Q: How can a small helical binder satisfy a site that mixes oily aromatic side chains, charged groups and strand backbone in need of hydrogen bonds? The target is a GNAT family N-acetyltransferase from Chitinophagaceae, and the binder has 77 residues.

Target: MDKIIIRRLSADDIEMLQNISVNTFIDTYAGHNTAENMQHYLQQHFSREQLLTELINGNNYFFAAFDNDIPAGYTKLRTFENPEQLPGRKHIELERIYTVKKYQGMGLGHRMMQYSLDFASVKGYELLWLGVWEHNEKALKFYTKFGFEIFGEHTFTLGSEEQTDWLMKKELSPA

Starting binder: MDPLYFFGLIMLRAFLADPNYANLAKILEKAIAIIERIDERERRGEEPEPEDEQFLRDLLQSPNYQRLVRRRFFGPY

The two are predicted to dock like this:
Amino acid sequence: MDKIIIRRLSADDIEMLQNISVNTFIDTYAGHNTAENMQHYLQQHFSREQLLTELINGNNYFFAAFDNDIPAGYTKLRTFENPEQLPGRKHIELERIYTVKKYQGMGLGHRMMQYSLDFASVKGYELLWLGVWEHNEKALKFYTKFGFEIFGEHTFTLGSEEQTDWLMKKELSPA
Amino acid sequence: MDPLYFFGLIMLRAFLADPNYANLAKILEKAIAIIERIDERERRGEEPEPEDEQFLRDLLQSPNYQRLVRRRFFGPY
Repeated sequence: MDKIIIRRLSADDIEMLQNISVNTFIDTYAGHNTAENMQHYLQQHFSREQLLTELINGNNYFFAAFDNDIPAGYTKLRTFENPEQLPGRKHIELERIYTVKKYQGMGLGHRMMQYSLDFASVKGYELLWLGVWEHNEKALKFYTKFGFEIFGEHTFTLGSEEQTDWLMKKELSPA
Repeated sequence: MDPLYFFGLIMLRAFLADPNYANLAKILEKAIAIIERIDERERRGEEPEPEDEQFLRDLLQSPNYQRLVRRRFFGPY
């Protein structure tokens, strides 16, 4: 996808952000209902007002990848979360990353990750961090190749079963 | 059907079908069965049982469940 362009989103992109948010959810479910029924319910859940509030919040950075003006994926970075294991350094979290189904398996996730790392470095953040499920071996391998290192964990319980996410970070070079 | 239960059913089924979440099968199957029971009663014009609704709200709106959903559907991989 040599024509892929990644750029920051603003309030002017709210309709596209709503559409890609709905479509990423539809792409991920295993069972199948008609896309129209699914889209109707999801448009009520991904309200324009909620997404617009996130878009205009200065602690959020949204980016999207485009193939000739067609949205192919998006990311969200945020600055207001402070996990207790992370020292008092200037850090930013990769909270969301999604690739539209037809663009999966084409290296777009790698490009969006690299863009996020570059953006965080240019903005003067000292590290980029994320959470990943302890048993997600594919993602762990992927993040390790980007130079992420485990620095902590977050545990929580669902029902009677404990869940563990690794917290990973990558030190950023000054731009 | 209530949008919370509709979204919940889709997400719970995706988790149940994923072998990496096999340790959650018991609570996932219970929640799915409860949603399906509520849907069946709604189709008959009946009100859901309060205990069923309470269980689903406690689960599907919990911070822990929402964290699981965020990681599976909206987070890095």

A: It has to cover the nonpolar surfaces while giving a partner to any polar group it buries. Every structure and outcome discussed here is computed, and none is measured. Each mutant is built on the reference, the best design so far, and compared with it. The starting binder is the first reference.

Q: Is the N20H mutant predicted to outperform the reference at binding?

A: No, they perform alike. Binder N20, in a loop, rests against target W133. Histidine keeps that contact and reaches target H135 too, but binder F7 loses target Y41 and binder I10 loses target Y29. Gain and losses may cancel, and the change is not kept.

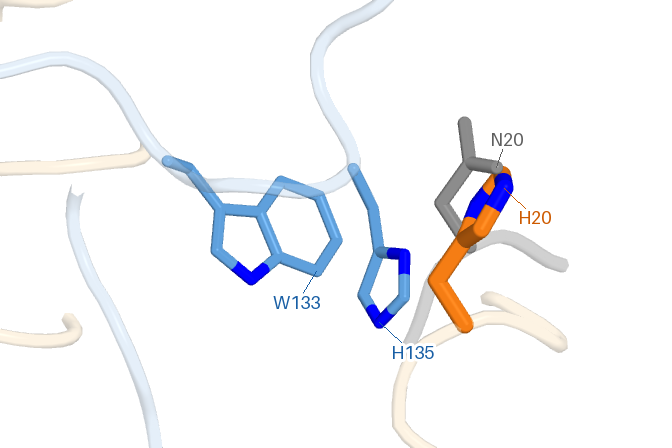
N20H beside target W133 and H135, with the old side chain gray, the new one orange and target residues blue. Each close-up shows one of several predicted models, with close polar atoms joined by dashes; the text goes by what most predictions agree on, which may be fewer bonds.

Q: Is F6M predicted to be an improvement?

A: No, roughly equal, so the reference stands. In helix 1, methionine leans on target Y41 just as phenylalanine does, which suggests that a ring is not essential here. Elsewhere, binder R72 gains target Y29 while binder F73 leaves target T28.

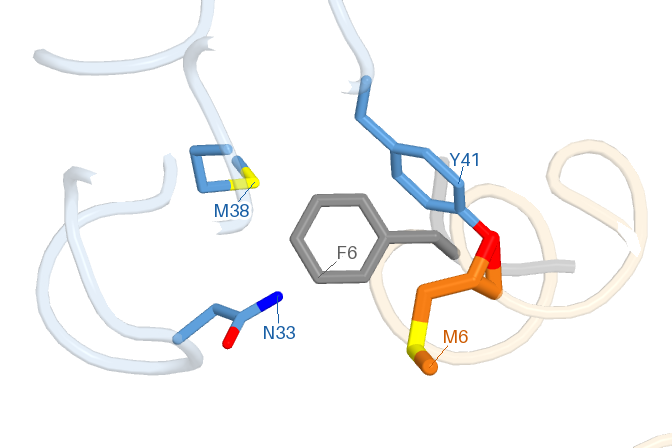
F6M with target N33, M38 and Y41.

Q: True or false: M11W with Y21V would outperform the reference in predicted binding.

A: False, it would underperform. Binder M11 in helix 1 meets target F25, and binder Y21 in a loop meets target W133. The mutant cannot be placed reliably, so its contacts are unknown. Tryptophan may be too bulky or valine too short, but the effects cannot be separated.

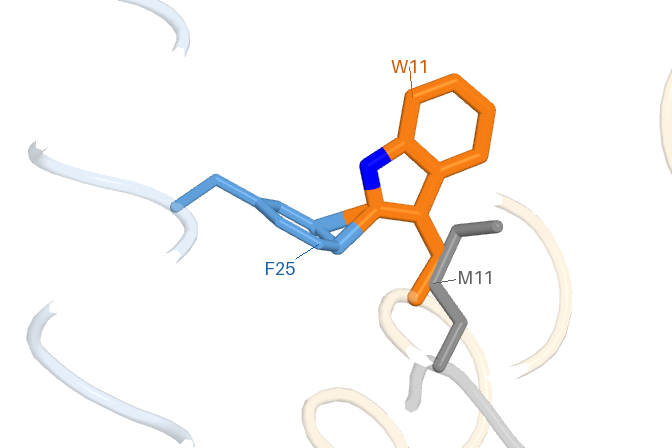
M11W with target F25.

Q: In which direction do M1V and P3R push predicted binding?

A: Downward. Binder M1, at the chain's tip, has no lasting target contact, and P3 in helix 1 only grazes target Q44. The mutant's position on the target is uncertain. Proline often suits the start of a helix, but these sparse contacts do not explain the loss.

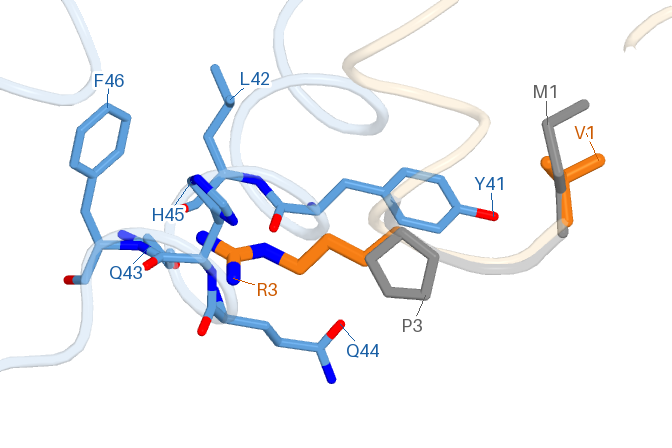
P3R and M1V laid onto the earlier design's pose, near target Y41, Q44 and H45.

Q: Does the mutant with A25K and F74N outperform the reference in the predictions?

A: Yes, it outperforms, and both changes enter the new reference. Binder position 25, in helix 2, makes no stable target contact before or after. In the binder's tail loop, F74 lies against target F46 and pairs its backbone with target I97, whereas N74 hydrogen-bonds to the backbone of target E95 and I97. A small amide plausibly suits this strand, though neither change is tested alone.

Binder V69 and P76 also gain backbone hydrogen bonds with target Y29 and G109, respectively, and binder Y77 reaches target K138. Binder R67 loses its salt bridge to target D165.

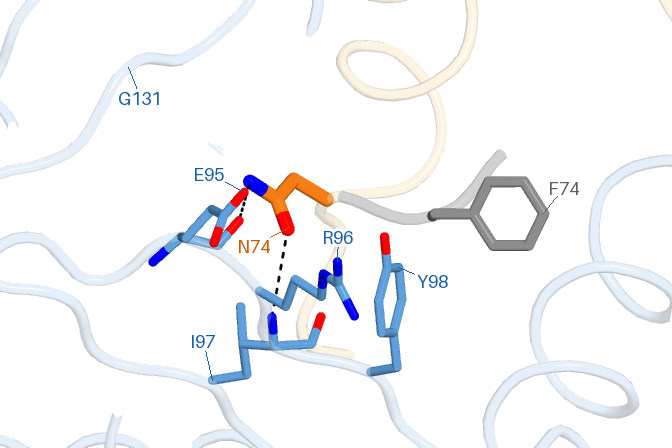
F74N with target E95, R96, I97, Y98 and G131, the old binder laid onto the new pose.

Q: Is Y77T expected to improve on this reference?

A: No, roughly equal, and it is not kept. The binder's terminal tyrosine touches target K138 and F142. Threonine retains F142 and adds a backbone hydrogen bond with target G105, while binder P76 trades its bond to target G109 for contact with A139. The tail's end seems able to settle in more than one way.

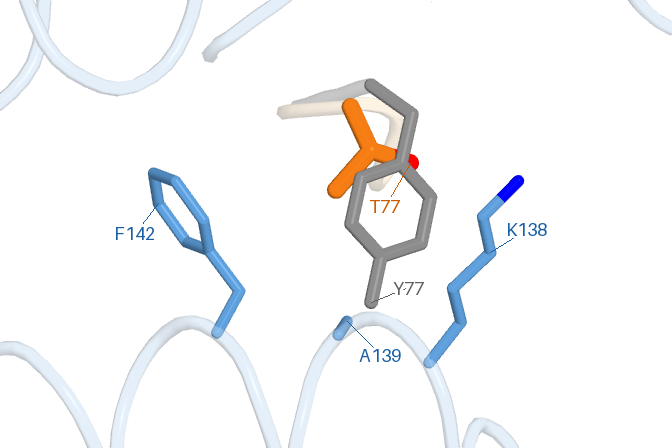
Y77T with target K138, A139 and F142.

Q: True or false: R71Q would bind better than the reference in the model.

A: False, it would underperform. Binder R71, in helix 4, lies along target W133 and F156, hydrogen-bonds to Q163 and the T164 backbone, and forms a salt bridge with D165. With glutamine, no dependable binding arrangement emerges. It can hydrogen-bond but is shorter and neutral, so arginine's reach and charge probably matter.

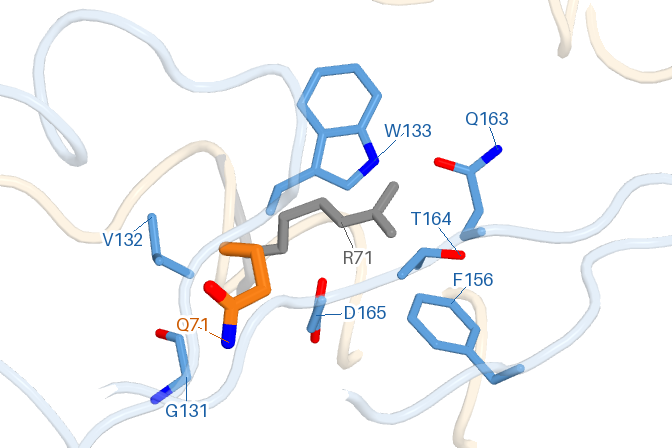
R71Q with target W133, F156, Q163, T164 and D165.

Q: Which way do R71W and N74L together move predicted binding?

A: Sharply downward, leaving the docking uncertain. Tryptophan cannot replace binder R71's salt bridge to target D165, and leucine's side chain cannot reproduce binder N74's hydrogen bonds to the target strand. Either could strand polar groups without partners, and the share of each is unknown.

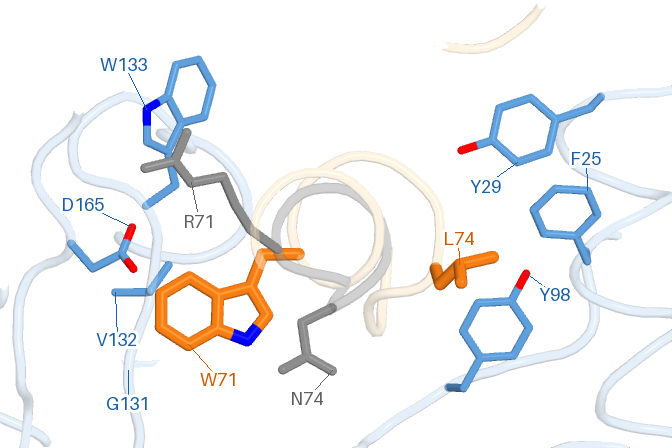
R71W and N74L with target Y29, Y98, W133 and D165.

Q: Is N23K predicted to outperform the reference?

A: No, they perform alike, so N23 stays. This helix 2 residue touches target E161, and lysine does the same without forming a salt bridge. Opposite charges near each other evidently do not guarantee a gain. Binder N74 picks up target Y98, while binder L68 loses target F156.

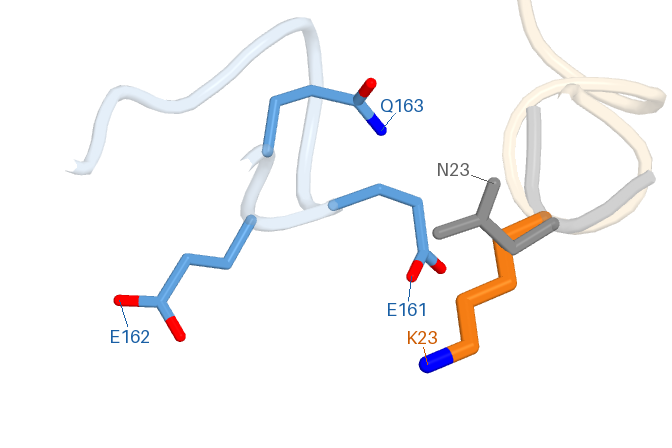
N23K with target E161, E162 and Q163.

Q: Do the predictions make Y21R with R72Y an improvement?

A: No, a step backward. Binder Y21 rests on target W133, while R72 in helix 4 only brushes target Y29. The mutant finds no convincing placement. Both mutants lacking Y21 so far fare worse, which hints that its ring helps, but each carries a second change.

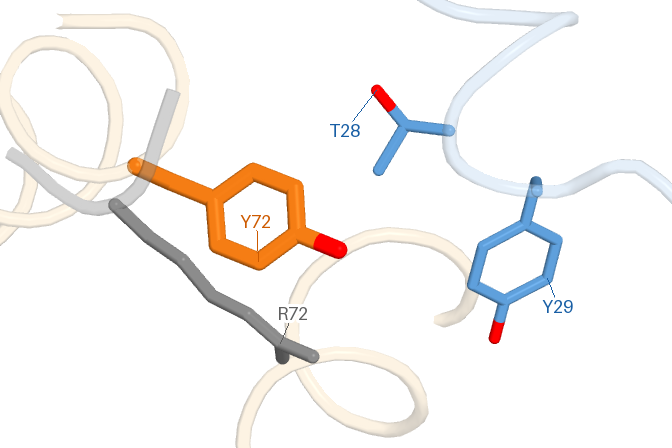
R72Y with target T28 and Y29.

Q: True or false: M11I with R71F would beat the reference in computed binding.

A: False, it would underperform, and its contacts cannot be trusted. Binder M11 now touches target F25 and Y29, where branched isoleucine may fit less easily. Phenylalanine at binder position 71 could suit the target's aromatic rings but offers D165 no charge. That agrees with R71Q, though M11I may contribute.

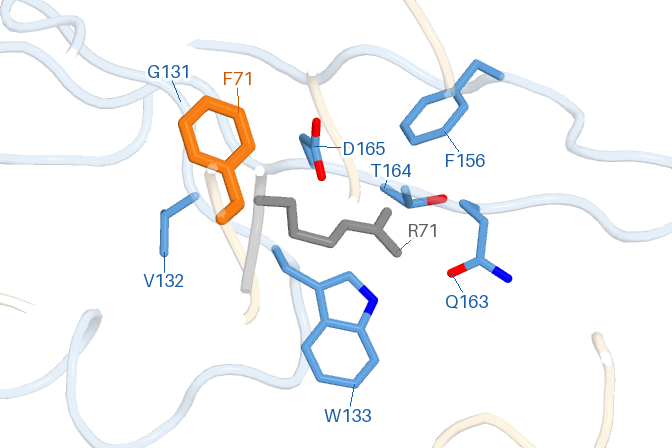
R71F with target W133, F156, Q163 and D165.

Q: In which direction do N23D and L24R push modelled binding?

A: Steeply downward, with no reliable model of the complex. Both sit in binder helix 2, N23 beside target E161 and L24 against target L158, E161 and Q163. Aspartate may repel the glutamate, and arginine puts a charge where leucine covers a nonpolar side chain. Either could be responsible.

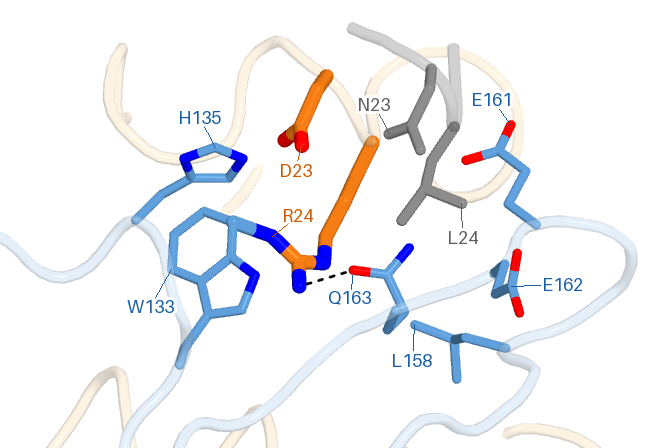
L24R and N23D with target L158, E161, E162 and Q163.

Q: Is the mutant with N23H and Y65K expected to outperform the reference?

A: No, it underperforms by a wide margin, and where it sits is unclear. Binder N23 borders target E161, and Y65 in helix 4 just skims target L158. Such light contacts do not explain the drop. Y65 might support the binder's own fold, but that is conjecture.

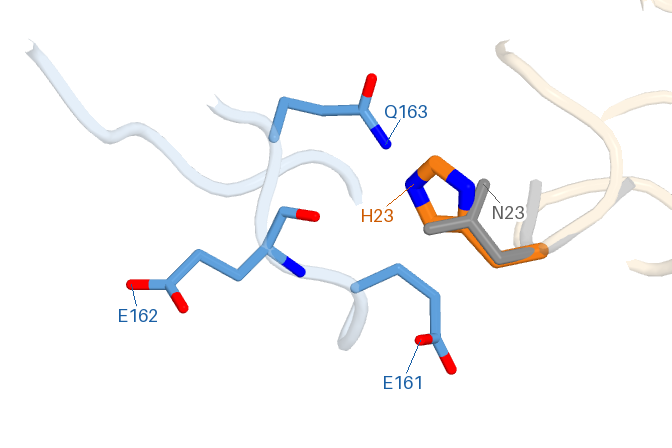
N23H laid onto the earlier design's pose, near target E161, E162 and Q163.

Q: Is P3Y with Y65L a predicted improvement?

A: No, a large step backward, without a settled binding mode. In this reference, binder P3 nestles against target Y41 and H45, where tyrosine may be too large. Leucine, unlike lysine, keeps binder position 65 nonpolar, yet this mutant also suffers. P3 and Y65 both look worth retaining, though neither is changed alone.

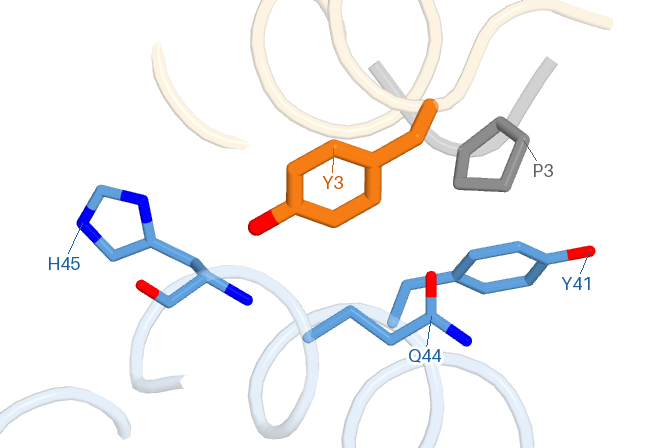
P3Y with target Y41, Q44 and H45.

Q: True or false: Y21V with L24R would outperform the reference in the predictions.

A: False, it would underperform badly, and its placement is unresolved. The changes remove the binder's ring against target W133 and its leucine against target L158. Each also appears in an earlier losing mutant, consistent with this patch wanting nonpolar cover, but their separate costs remain unknown.

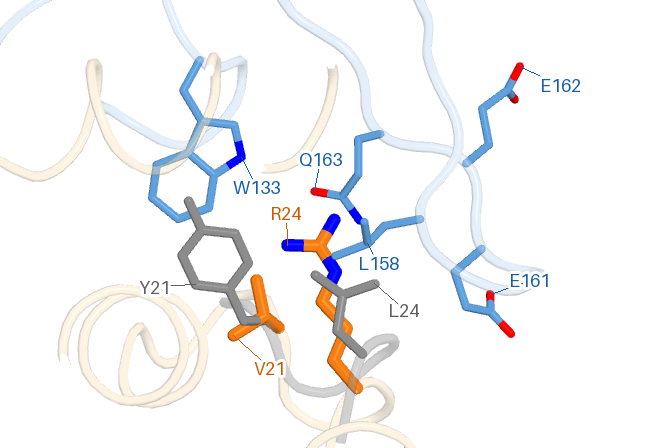
L24R and Y21V laid onto the earlier design's pose, near target W133, L158, E161 and Q163.

Q: Which way do F6R and R71V push expected binding?

A: Downward, and no trustworthy fit appears. Binder F6 has no persistent target contact in this reference, so the effect of F6R is hard to read. Valine at binder position 71 is short and neutral, unable to bridge to target D165. Every replacement of R71 tried accompanies a predicted loss.

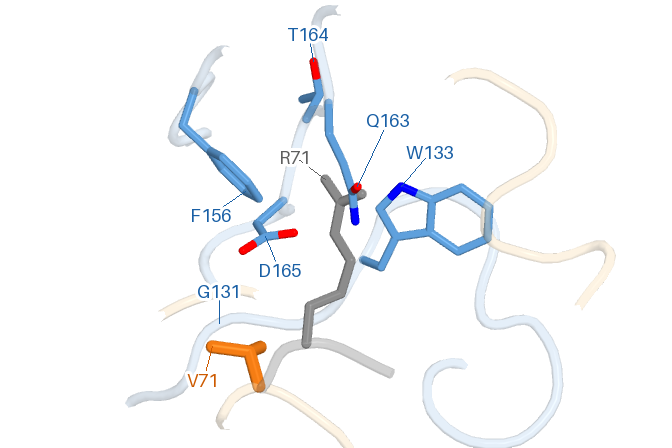
R71V with target W133, F156, Q163 and D165.

Q: Is G75Q predicted to outperform the reference?

A: Yes, it outperforms by a large margin and becomes the reference. Binder G75, in the tail, makes only glancing contact with target I97, Y98 and T99. Glutamine pairs its backbone with I97 and T99, lies against Y98, and hydrogen-bonds to target T28 and Q104.

Binder N74 gains a hydrogen bond to target R96, binder P76 swaps its bond to target G109 for contact with A139, and binder Y77 reaches target Q104. This change stands alone, so it earns the credit. It probably restrains a flexible backbone while adding an amide that finds polar partners.

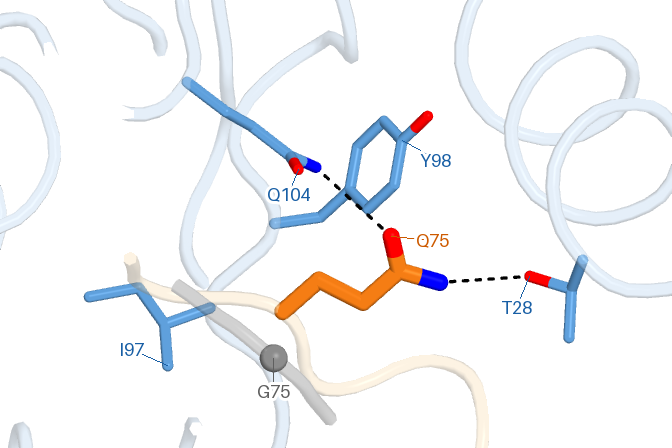
G75Q with target T28, I97, Y98 and Q104.

Q: Is N20H with R72I a predicted improvement on that reference?

A: Yes, an improvement, and both are kept. Binder position 20 touches target W133 and H135 with either side chain. Binder R72 contacts target Y29 and W133, whereas I72 settles among target T24, F25, T28 and Y29, a largely nonpolar helical surface suited to isoleucine.

Binder V69 gains target F25, and binder F73 and N74 gain hydrogen bonds to the backbone of target I97 and G131, respectively. Binder I10 and F15 lose target Y29, and binder L68 loses target Q163. N20H alone was neutral earlier, which points toward R72I, but that was on another reference and does not isolate it.

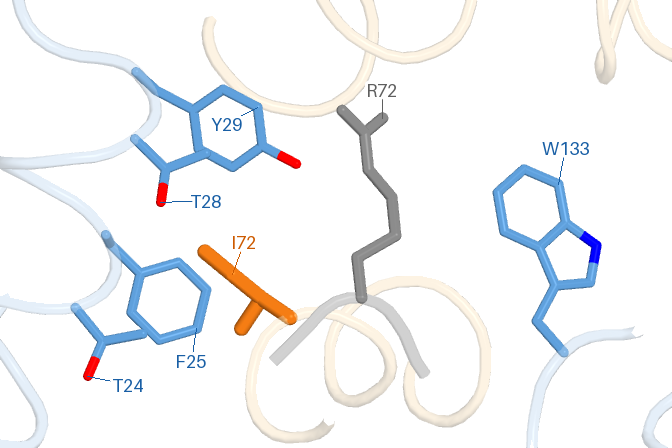
R72I with target T24, F25, T28, Y29 and W133.

Q: Which design is best overall?

A: This latest reference, carrying N20H, A25K, R72I, F74N and G75Q. It is predicted to bind far better than the start, with a confidently modelled interface.

Final binder: MDPLYFFGLIMLRAFLADPHYANLKKILEKAIAIIERIDERERRGEEPEPEDEQFLRDLLQSPNYQRLVRRIFNQPY

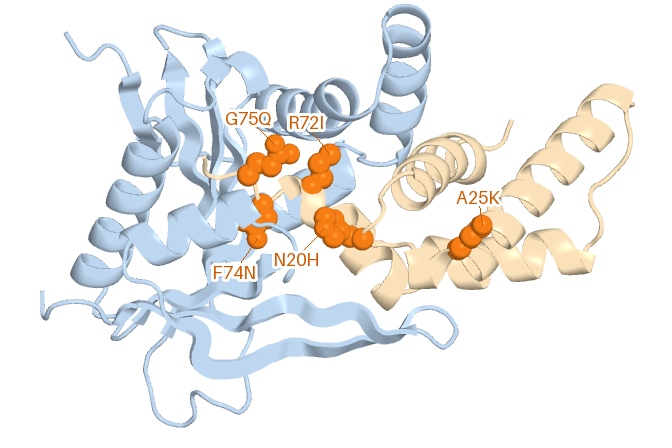
The whole final complex, with the target pale blue, the binder pale orange and side chains that differ from the start as orange spheres.

Q: What does this target want from a binder?

A: The predictions favor nonpolar cover around well-placed polar anchors. The best-supported anchors are binder R71, long and positive for target Q163 and D165, and binder Q75, which pairs with the target strand at I97 and T99 and reaches Q104. Next to it, a small polar residue at binder position 74 appears to suit target G131, N136 and Y143, though that evidence comes from paired changes.

Against the target's helices, the favored design puts nonpolar F7, I10, M11, V69, I72 and F73 over target F25, Y29, M38 and their neighbors. Binder Y21 covers target W133, binder L24 covers L158, and binder L68 covers F156. Binder positions 6, 20, 23 and 77 each tolerate the single change tried there.

The predictions argue against replacing R71 or leaving glycine at position 75. Less directly, they discourage putting a charge at position 24 and replacing the binder's P3, M11, Y21 or Y65.